Client: The target is menaquinol:cytochrome c oxidoreductase (iron-sulfur subunit) from Alicyclobacillaceae.

Target sequence: MRDEAVHSHRGREWTRRQFLTYALGGTGAFIGASILAPLVTFSLDPLRRSTGSRFVEVGSIGEFNQDLPKQIHFKVAQADGWIQGEATMTAWVILKGQEVLAMSPRCTHLGCQVNGTVDAAGNPVPSTDGQWWFHCPCHGGRYTKYGINDPTTPPQRPLDVYEVKVDNGKVLLGPIHQRTV

Starting nanobody: QVQLVESGGGLVQAGDSLRLACAASGITFSTYAMGWFRQAPGKEREYIARINGDGDMTYYADSVKGRYTISRDNAKNTAYLQMNSLKPEDTANYYCAASRSLGYTTEEEYYDYWGQGTQVTVSS

Modelled complex:
Amino acid sequence: MRDEAVHSHRGREWTRRQFLTYALGGTGAFIGASILAPLVTFSLDPLRRSTGSRFVEVGSIGEFNQDLPKQIHFKVAQADGWIQGEATMTAWVILKGQEVLAMSPRCTHLGCQVNGTVDAAGNPVPSTDGQWWFHCPCHGGRYTKYGINDPTTPPQRPLDVYEVKVDNGKVLLGPIHQRTV
Amino acid sequence: QVQLVESGGGLVQAGDSLRLACAASGITFSTYAMGWFRQAPGKEREYIARINGDGDMTYYADSVKGRYTISRDNAKNTAYLQMNSLKPEDTANYYCAASRSLGYTTEEEYYDYWGQGTQVTVSS
């Protein structure tokens, strides 16, 4: 009668099944986190905006015109967890009648930055594509100088707009909002 | 004397539609942006929608986007709010307001004239 002793416990306490379960579970958790973390972070990003001043002065109203959008850059204070910093925001500002219109350059298709029609020095010039003054380089979206999308191209809505205040001839920009026309 | 007079409020069932009107007098209507706000019982007044003087730019609060449509008829000095797919949470006193502010704003302090309000009640 043969009685073999198995030395399977020497050096390790795990069964093959326990090891494979932990490896599979660990791999699954890593893959799941790699997909969900960016989605959760993106979805929660609006909630992490500062509660300080919502408006930033970007210039005098006389710096803008009714003919073509002017690109501006401005800094907003941004808290990212416990780290303080500044984010640089971009707007295209045009006057329309008595109204200041400040547009986000973020394409409303998939979030590429649209380009205005500018010369080699970066100065706004009249469109060479009919009424379409903004062009998205990613999928060919185009918008009028007032940010209204071409319905024959992928974007489904106009460029988003900044909230605007005008105090003592100074233009201040606030949060971004969607519009439908 | 500037007056804004809301009309069209009432009691409706959830899922119904209702159209509010705001008749303006004493202003050059086309030079004013028009806005709608609402105040539910026990809550602060909230911004709903804005339309510019020419009527070619419209803006909506996220809570009503896709269900409400703001419009205006400058020949009749009247702004409108079409409310579709009404919910019990839309129950509020609805106010129209007129603004000479240069640019989009949700802030009540930039609206110069206000109506008296019209009650909308949505039953479940």

Consultant: However plausible they sound, all the structures and binding effects here are computed, not measured.

Client: Numbering straight along each chain, G103K mutates the binder's Gly103, in CDR3. Quick sanity check: gain, loss, or wash?

Consultant: The starting design has no reliable pose, so Gly103 has no known partners. The prediction is a loss. Adding a long, positive side chain leaves the pose unresolved, and the starting design remains the baseline.

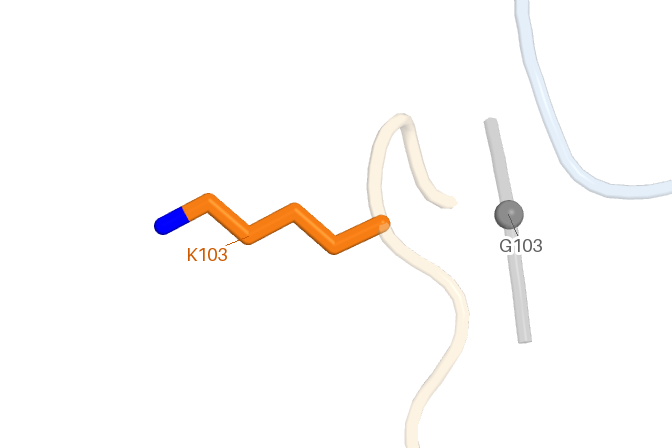
G103K, with the old binder laid onto the new pose and no target residue near enough to draw; close-ups show old side chains gray, new ones orange and target residues blue. These views use one predicted model apiece and draw its polar contacts as dashes; the text counts only contacts that most of the models share.

Client: Y110K replaces a CDR3 tyrosine, also without known partners. Is this a worse binder than the baseline?

Consultant: Yes, it is predicted to bind worse. Lysine trades an aromatic surface for a flexible, charged chain, but without a trustworthy pose I can't tie that to any contact.

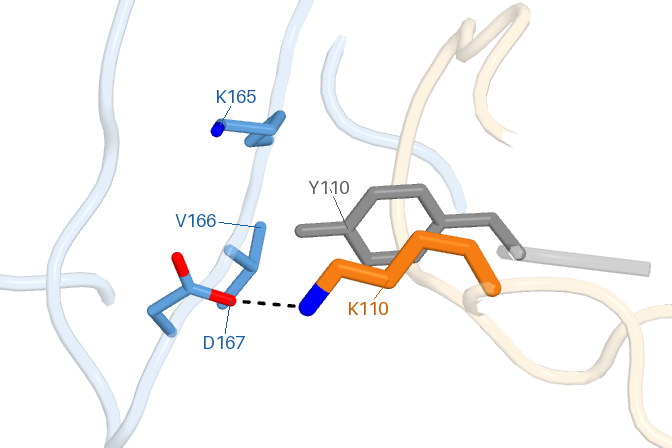
Y110K beside target Lys165, Val166 and Asp167.

Client: D56G/E107N removes two of the binder's acids, in CDR2 and CDR3, neither with assigned contacts. Is binding preserved, improved, or reduced?

Consultant: Reduced, in the model, and the placement stays uncertain. The negative charge may be useful, though the pair doesn't reveal which mutation matters.

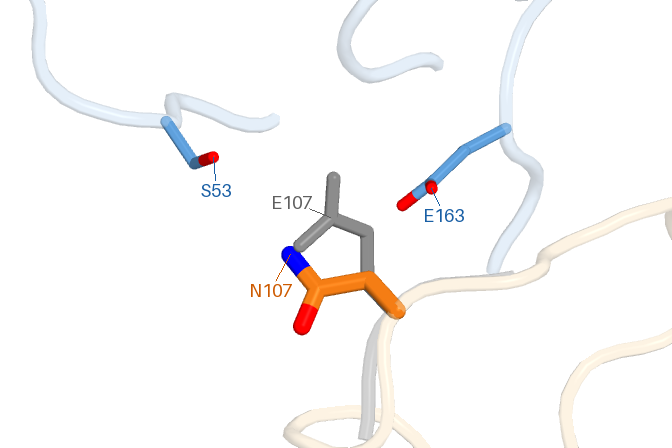
E107N with target Ser53 and Glu163, the old binder laid onto the new pose.

Client: Back at the binder's unplaced Gly103, what does G103V do to binding?

Consultant: It weakens predicted binding, and no clear pose emerges. Branched valine restricts the backbone much more than glycine does, which this loop may not tolerate.

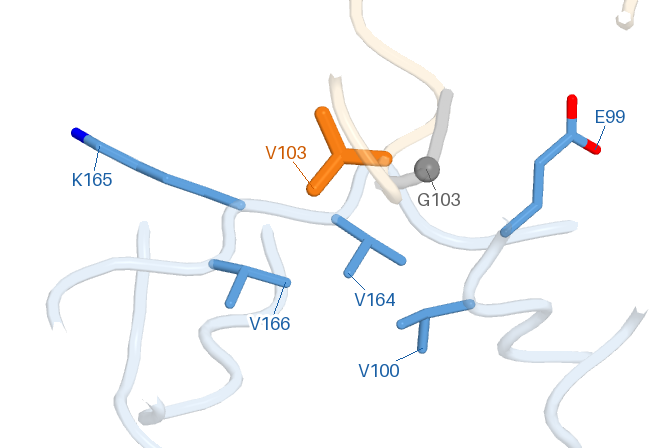
G103V near target Glu99, Val100 and Val164 to Val166.

Client: T58A/L102V shortens one side chain in CDR2 and one in CDR3, neither with established contacts. Should it be considered a gain-of-binding variant?

Consultant: No, the predicted effect is about neutral. The nanobody still has no settled position, so this says little about either site in a formed interface. The baseline stays.

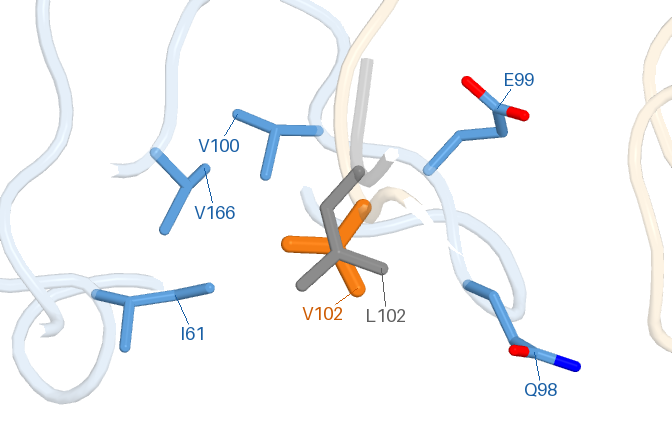
L102V near target Ile61, Glu99, Val100 and Val166.

Client: G103A adds just a methyl group to that CDR3 glycine. Is it expected to increase affinity?

Consultant: No; a decrease is expected, again without a dependable pose. If even alanine costs something, the loop may need a backbone shape that glycine adopts most easily.

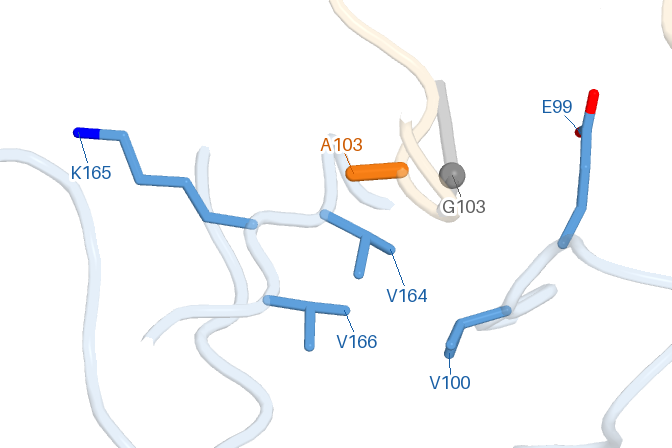
G103A with target Glu99, Val100 and Val164 to Val166.

Client: D56Q/T106K neutralizes the CDR2 aspartate and puts lysine in place of a CDR3 threonine. Neither original has defined partners. Gain, loss, or wash?

Consultant: A predicted loss, with the docking still unclear. Like D56G/E107N, it makes the binder more positive, which may be unfavorable, but neither variant isolates Asp56.

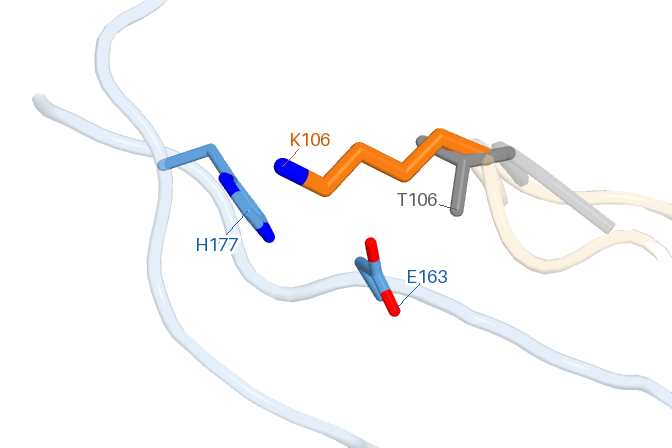
T106K beside target Glu163 and His177.

Client: R100L goes the other way, removing a CDR3 arginine whose contacts are unknown. Does the binder get worse?

Consultant: Yes, its modelled binding is worse. Simply removing positive charge is therefore no remedy, and there is no credible interface to explain why.

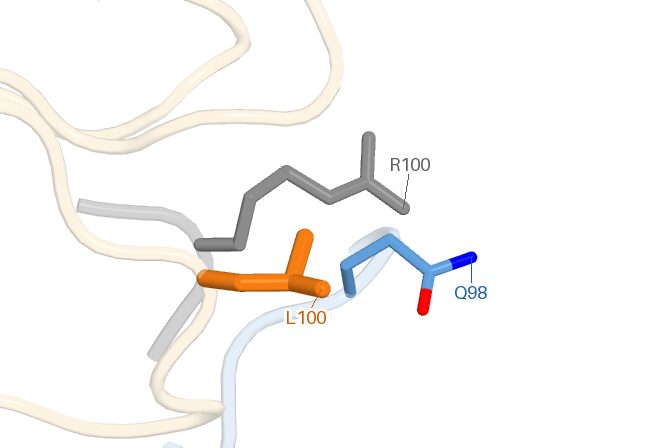
R100L near target Gln98.

Client: Y104D turns an unplaced CDR3 tyrosine into aspartate. Is binding preserved, improved, or reduced?

Consultant: Reduced, according to the prediction, and the pose remains in doubt. Aspartate is small and costly to bury, so this position may prefer a large ring.

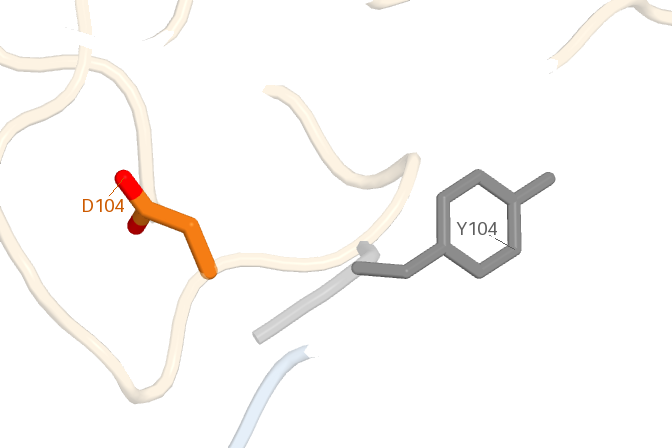
Y104D, with the old binder laid onto the new pose and no target residue close enough to draw.

Client: What does G103H do, putting a polar ring on the binder's Gly103, still without assigned partners?

Consultant: It weakens computed binding and yields no convincing pose. Lysine, valine, alanine and histidine all fare worse despite their different chemistry, which suggests that having no side chain is what matters. The baseline is still the starting design.

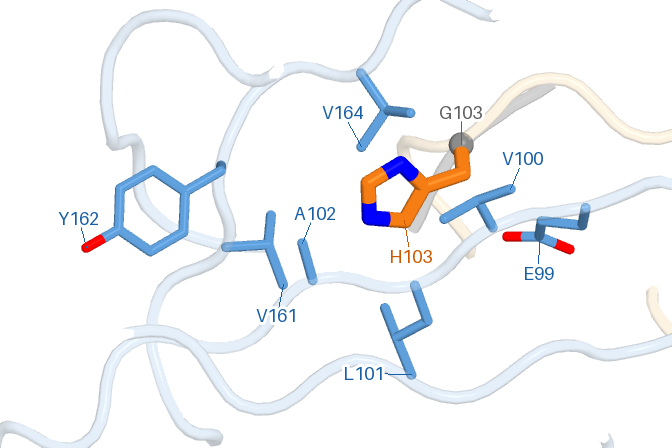
G103H near target Glu99 to Ala102, Val161, Tyr162 and Val164, the old binder laid onto the new pose.

Client: L102P/Y104W changes the leucine and tyrosine flanking that glycine, neither with known contacts. Is this a gain-of-binding variant?

Consultant: Yes, a large predicted gain, and it becomes the baseline. A defined pose now appears. The binder's Pro102 rests against target Glu99 and Val166. Its Trp104 lies against target Val161, Glu163 and His177, and forms a backbone-to-backbone hydrogen bond with Val164.

Proline probably stiffens the loop while tryptophan's broad ring covers the target's strand surface, helping CDR3 align with the strand backbone. Since they arrive together, neither gets sole credit.

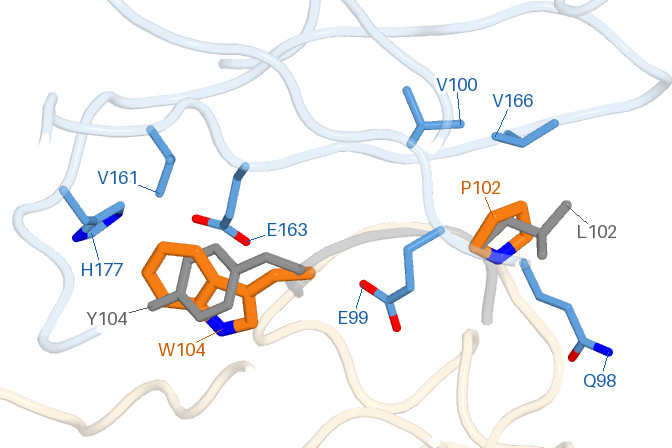
L102P/Y104W among target Glu99, Val100, Val161, Glu163, Val166 and His177.

Client: P102L/E107Y restores leucine where the binder's Pro102 meets target Glu99 and Val166. It also replaces the binder's Glu107, which lies against target Lys165 and forms a salt bridge with it. Is affinity expected to increase?

Consultant: No; a large decrease is expected, and the defined pose disappears. Leucine lacks proline's backbone constraint, and tyrosine cannot form the salt bridge. Either could be responsible, but keeping Trp104 isn't enough to offset them. L102P/Y104W remains the baseline.

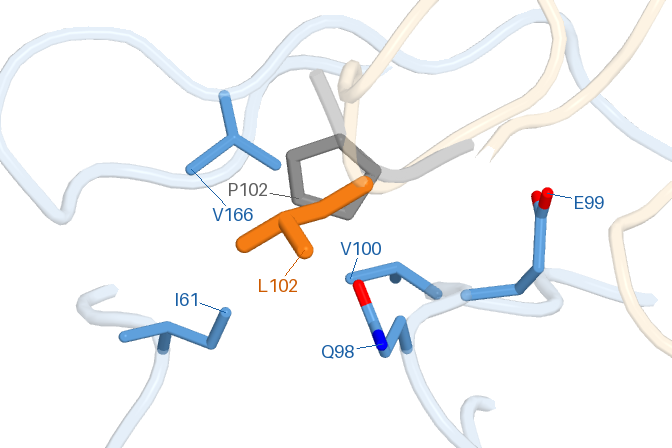
P102L near target Ile61, Glu99, Val100 and Val166.

Client: T31S/Y59S changes the binder's Thr31 in CDR1, which just grazes target Gln98, and Tyr59 in CDR2, which leans on target Val161 and Arg179. Gain, loss, or wash?

Consultant: A large predicted loss, leaving no reliable pose. Serine offers little nonpolar surface to replace tyrosine's packing. That seems the likelier cause, given how lightly Thr31 touches, but the two aren't separated.

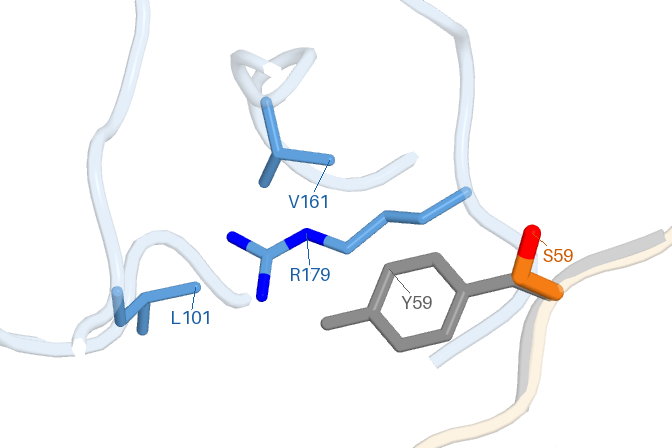
Y59S with target Leu101, Val161 and Arg179, the variant laid onto the earlier design's pose.

Client: T31H/Y59D mutates the same binder residues, the threonine brushing target Gln98 and the tyrosine against target Val161 and Arg179. Is it a worse binder than the baseline?

Consultant: Yes, it is predicted to bind far worse, and its placement becomes uncertain. Aspartate might seem a natural partner for Arg179, but it would also put charge beside nonpolar Val161. Histidine at binder position 31 could contribute too.

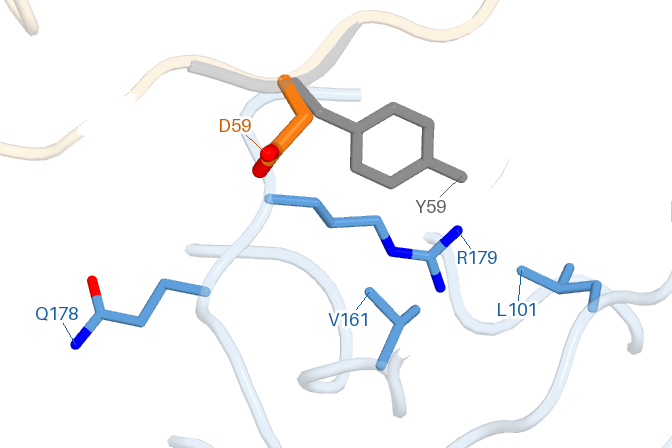
Y59D with target Leu101, Val161, Gln178 and Arg179, the variant laid onto the earlier design's pose.

Client: Y59T changes only that tyrosine, the one against target Val161 and Arg179. Is binding preserved, improved, or reduced?

Consultant: Greatly improved, in the model, so it joins L102P/Y104W in the baseline. Thr59 keeps the Arg179 contact and gives up Val161. Elsewhere in CDR2, Asn52 gains a hydrogen bond to target Glu99, while Thr58 pairs its backbone with target Thr180 and nestles against Val181. The binder's Tyr110 loses a hydrogen bond to target Asp167.

Removing the bulky ring probably lets CDR2 settle against the target's C-terminal stretch. Serine and aspartate are small too, but threonine has a methyl group for packing and a branched shape that favors an extended backbone. That may be the difference, although both of those variants also changed Thr31.

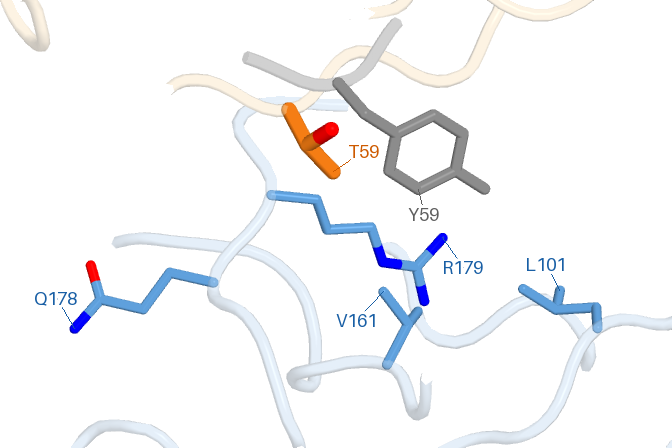
Y59T beside target Leu101, Val161, Gln178 and Arg179.

Client: G53S/E107F changes the binder's Gly53 in CDR2, which only skims target Glu99, and Glu107, which now lies along target Arg54 and forms salt bridges with both Arg54 and Lys165. What does it do to binding?

Consultant: It sharply weakens predicted binding, and the pose is no longer dependable. Phenylalanine cannot balance those two positive charges, while serine may crowd or strain CDR2. Every variant that removes Glu107 fares worse, which suggests the acid matters, though each carries a second mutation.

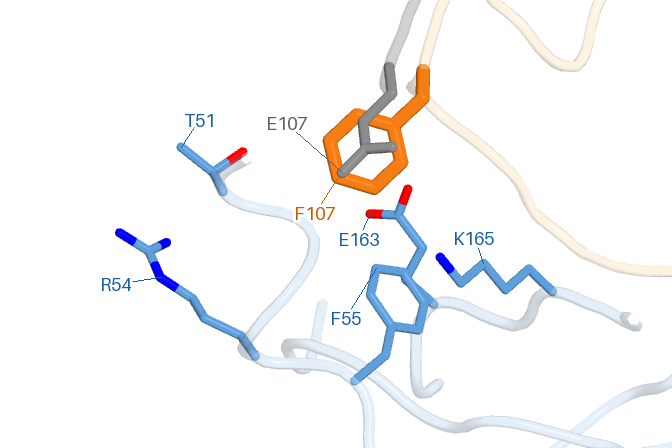
E107F among target Thr51, Arg54, Phe55, Glu163 and Lys165.

Client: Which design comes out best overall?

Consultant: The one carrying Y59T/L102P/Y104W. Its predicted binding is far better than the starting design's, and its interface is modelled with confidence.

Final sequence: QVQLVESGGGLVQAGDSLRLACAASGITFSTYAMGWFRQAPGKEREYIARINGDGDMTTYADSVKGRYTISRDNAKNTAYLQMNSLKPEDTANYYCAASRSPGWTTEEEYYDYWGQGTQVTVSS

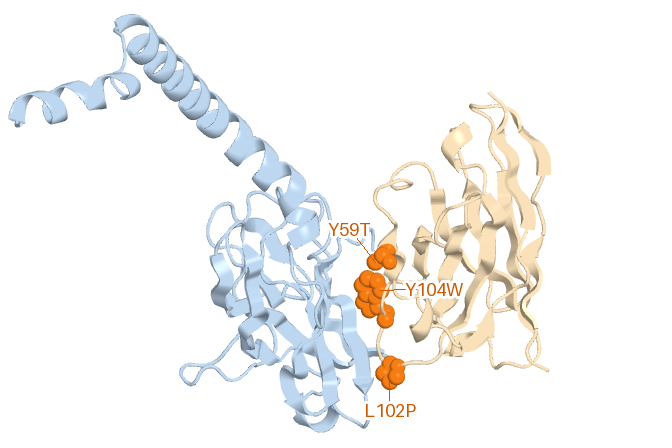
The whole final complex, with the target pale blue, the binder pale orange and side chains that differ from the start as orange spheres.

Client: So what does this target want from a binder?

Consultant: The predictions favor backbone pairing through two loops. In CDR3, the binder's Pro102 hydrogen-bonds through its backbone to target Val100, and Trp104 does so to Val164. The favored combination is rigid proline at 102, glycine at 103 and a broad aromatic at 104, covering target Val161, Tyr162, Glu163 and His177. In CDR2, Thr58 pairs with target Thr180, apparently helped by compact, branched Thr59 against Arg179. Of the three mutations, only Y59T has its benefit shown on its own.

Around that core, the model favors complementary charges. The binder's Glu107 pairs with target Arg54 and Lys165, its Asp56 with target Lys96, and its Arg50 with target Glu99, which also hydrogen-bonds to binder Asn52. The aromatic Tyr110 lies against target Lys165 and hydrogen-bonds to the Val166 backbone. The framework helps too, with Tyr60 against target Thr180 and Lys65 hydrogen-bonded to Gln178.

The predictions argue against a side chain at binder position 103, leucine at 100, aspartate at 104 or lysine at 110, although those results come from designs without a settled pose. They also favor avoiding tyrosine's bulk at 59. More tentatively, since the evidence comes from paired mutations, they disfavor serine or aspartate there, and giving up Pro102 or the acids at 56 and 107.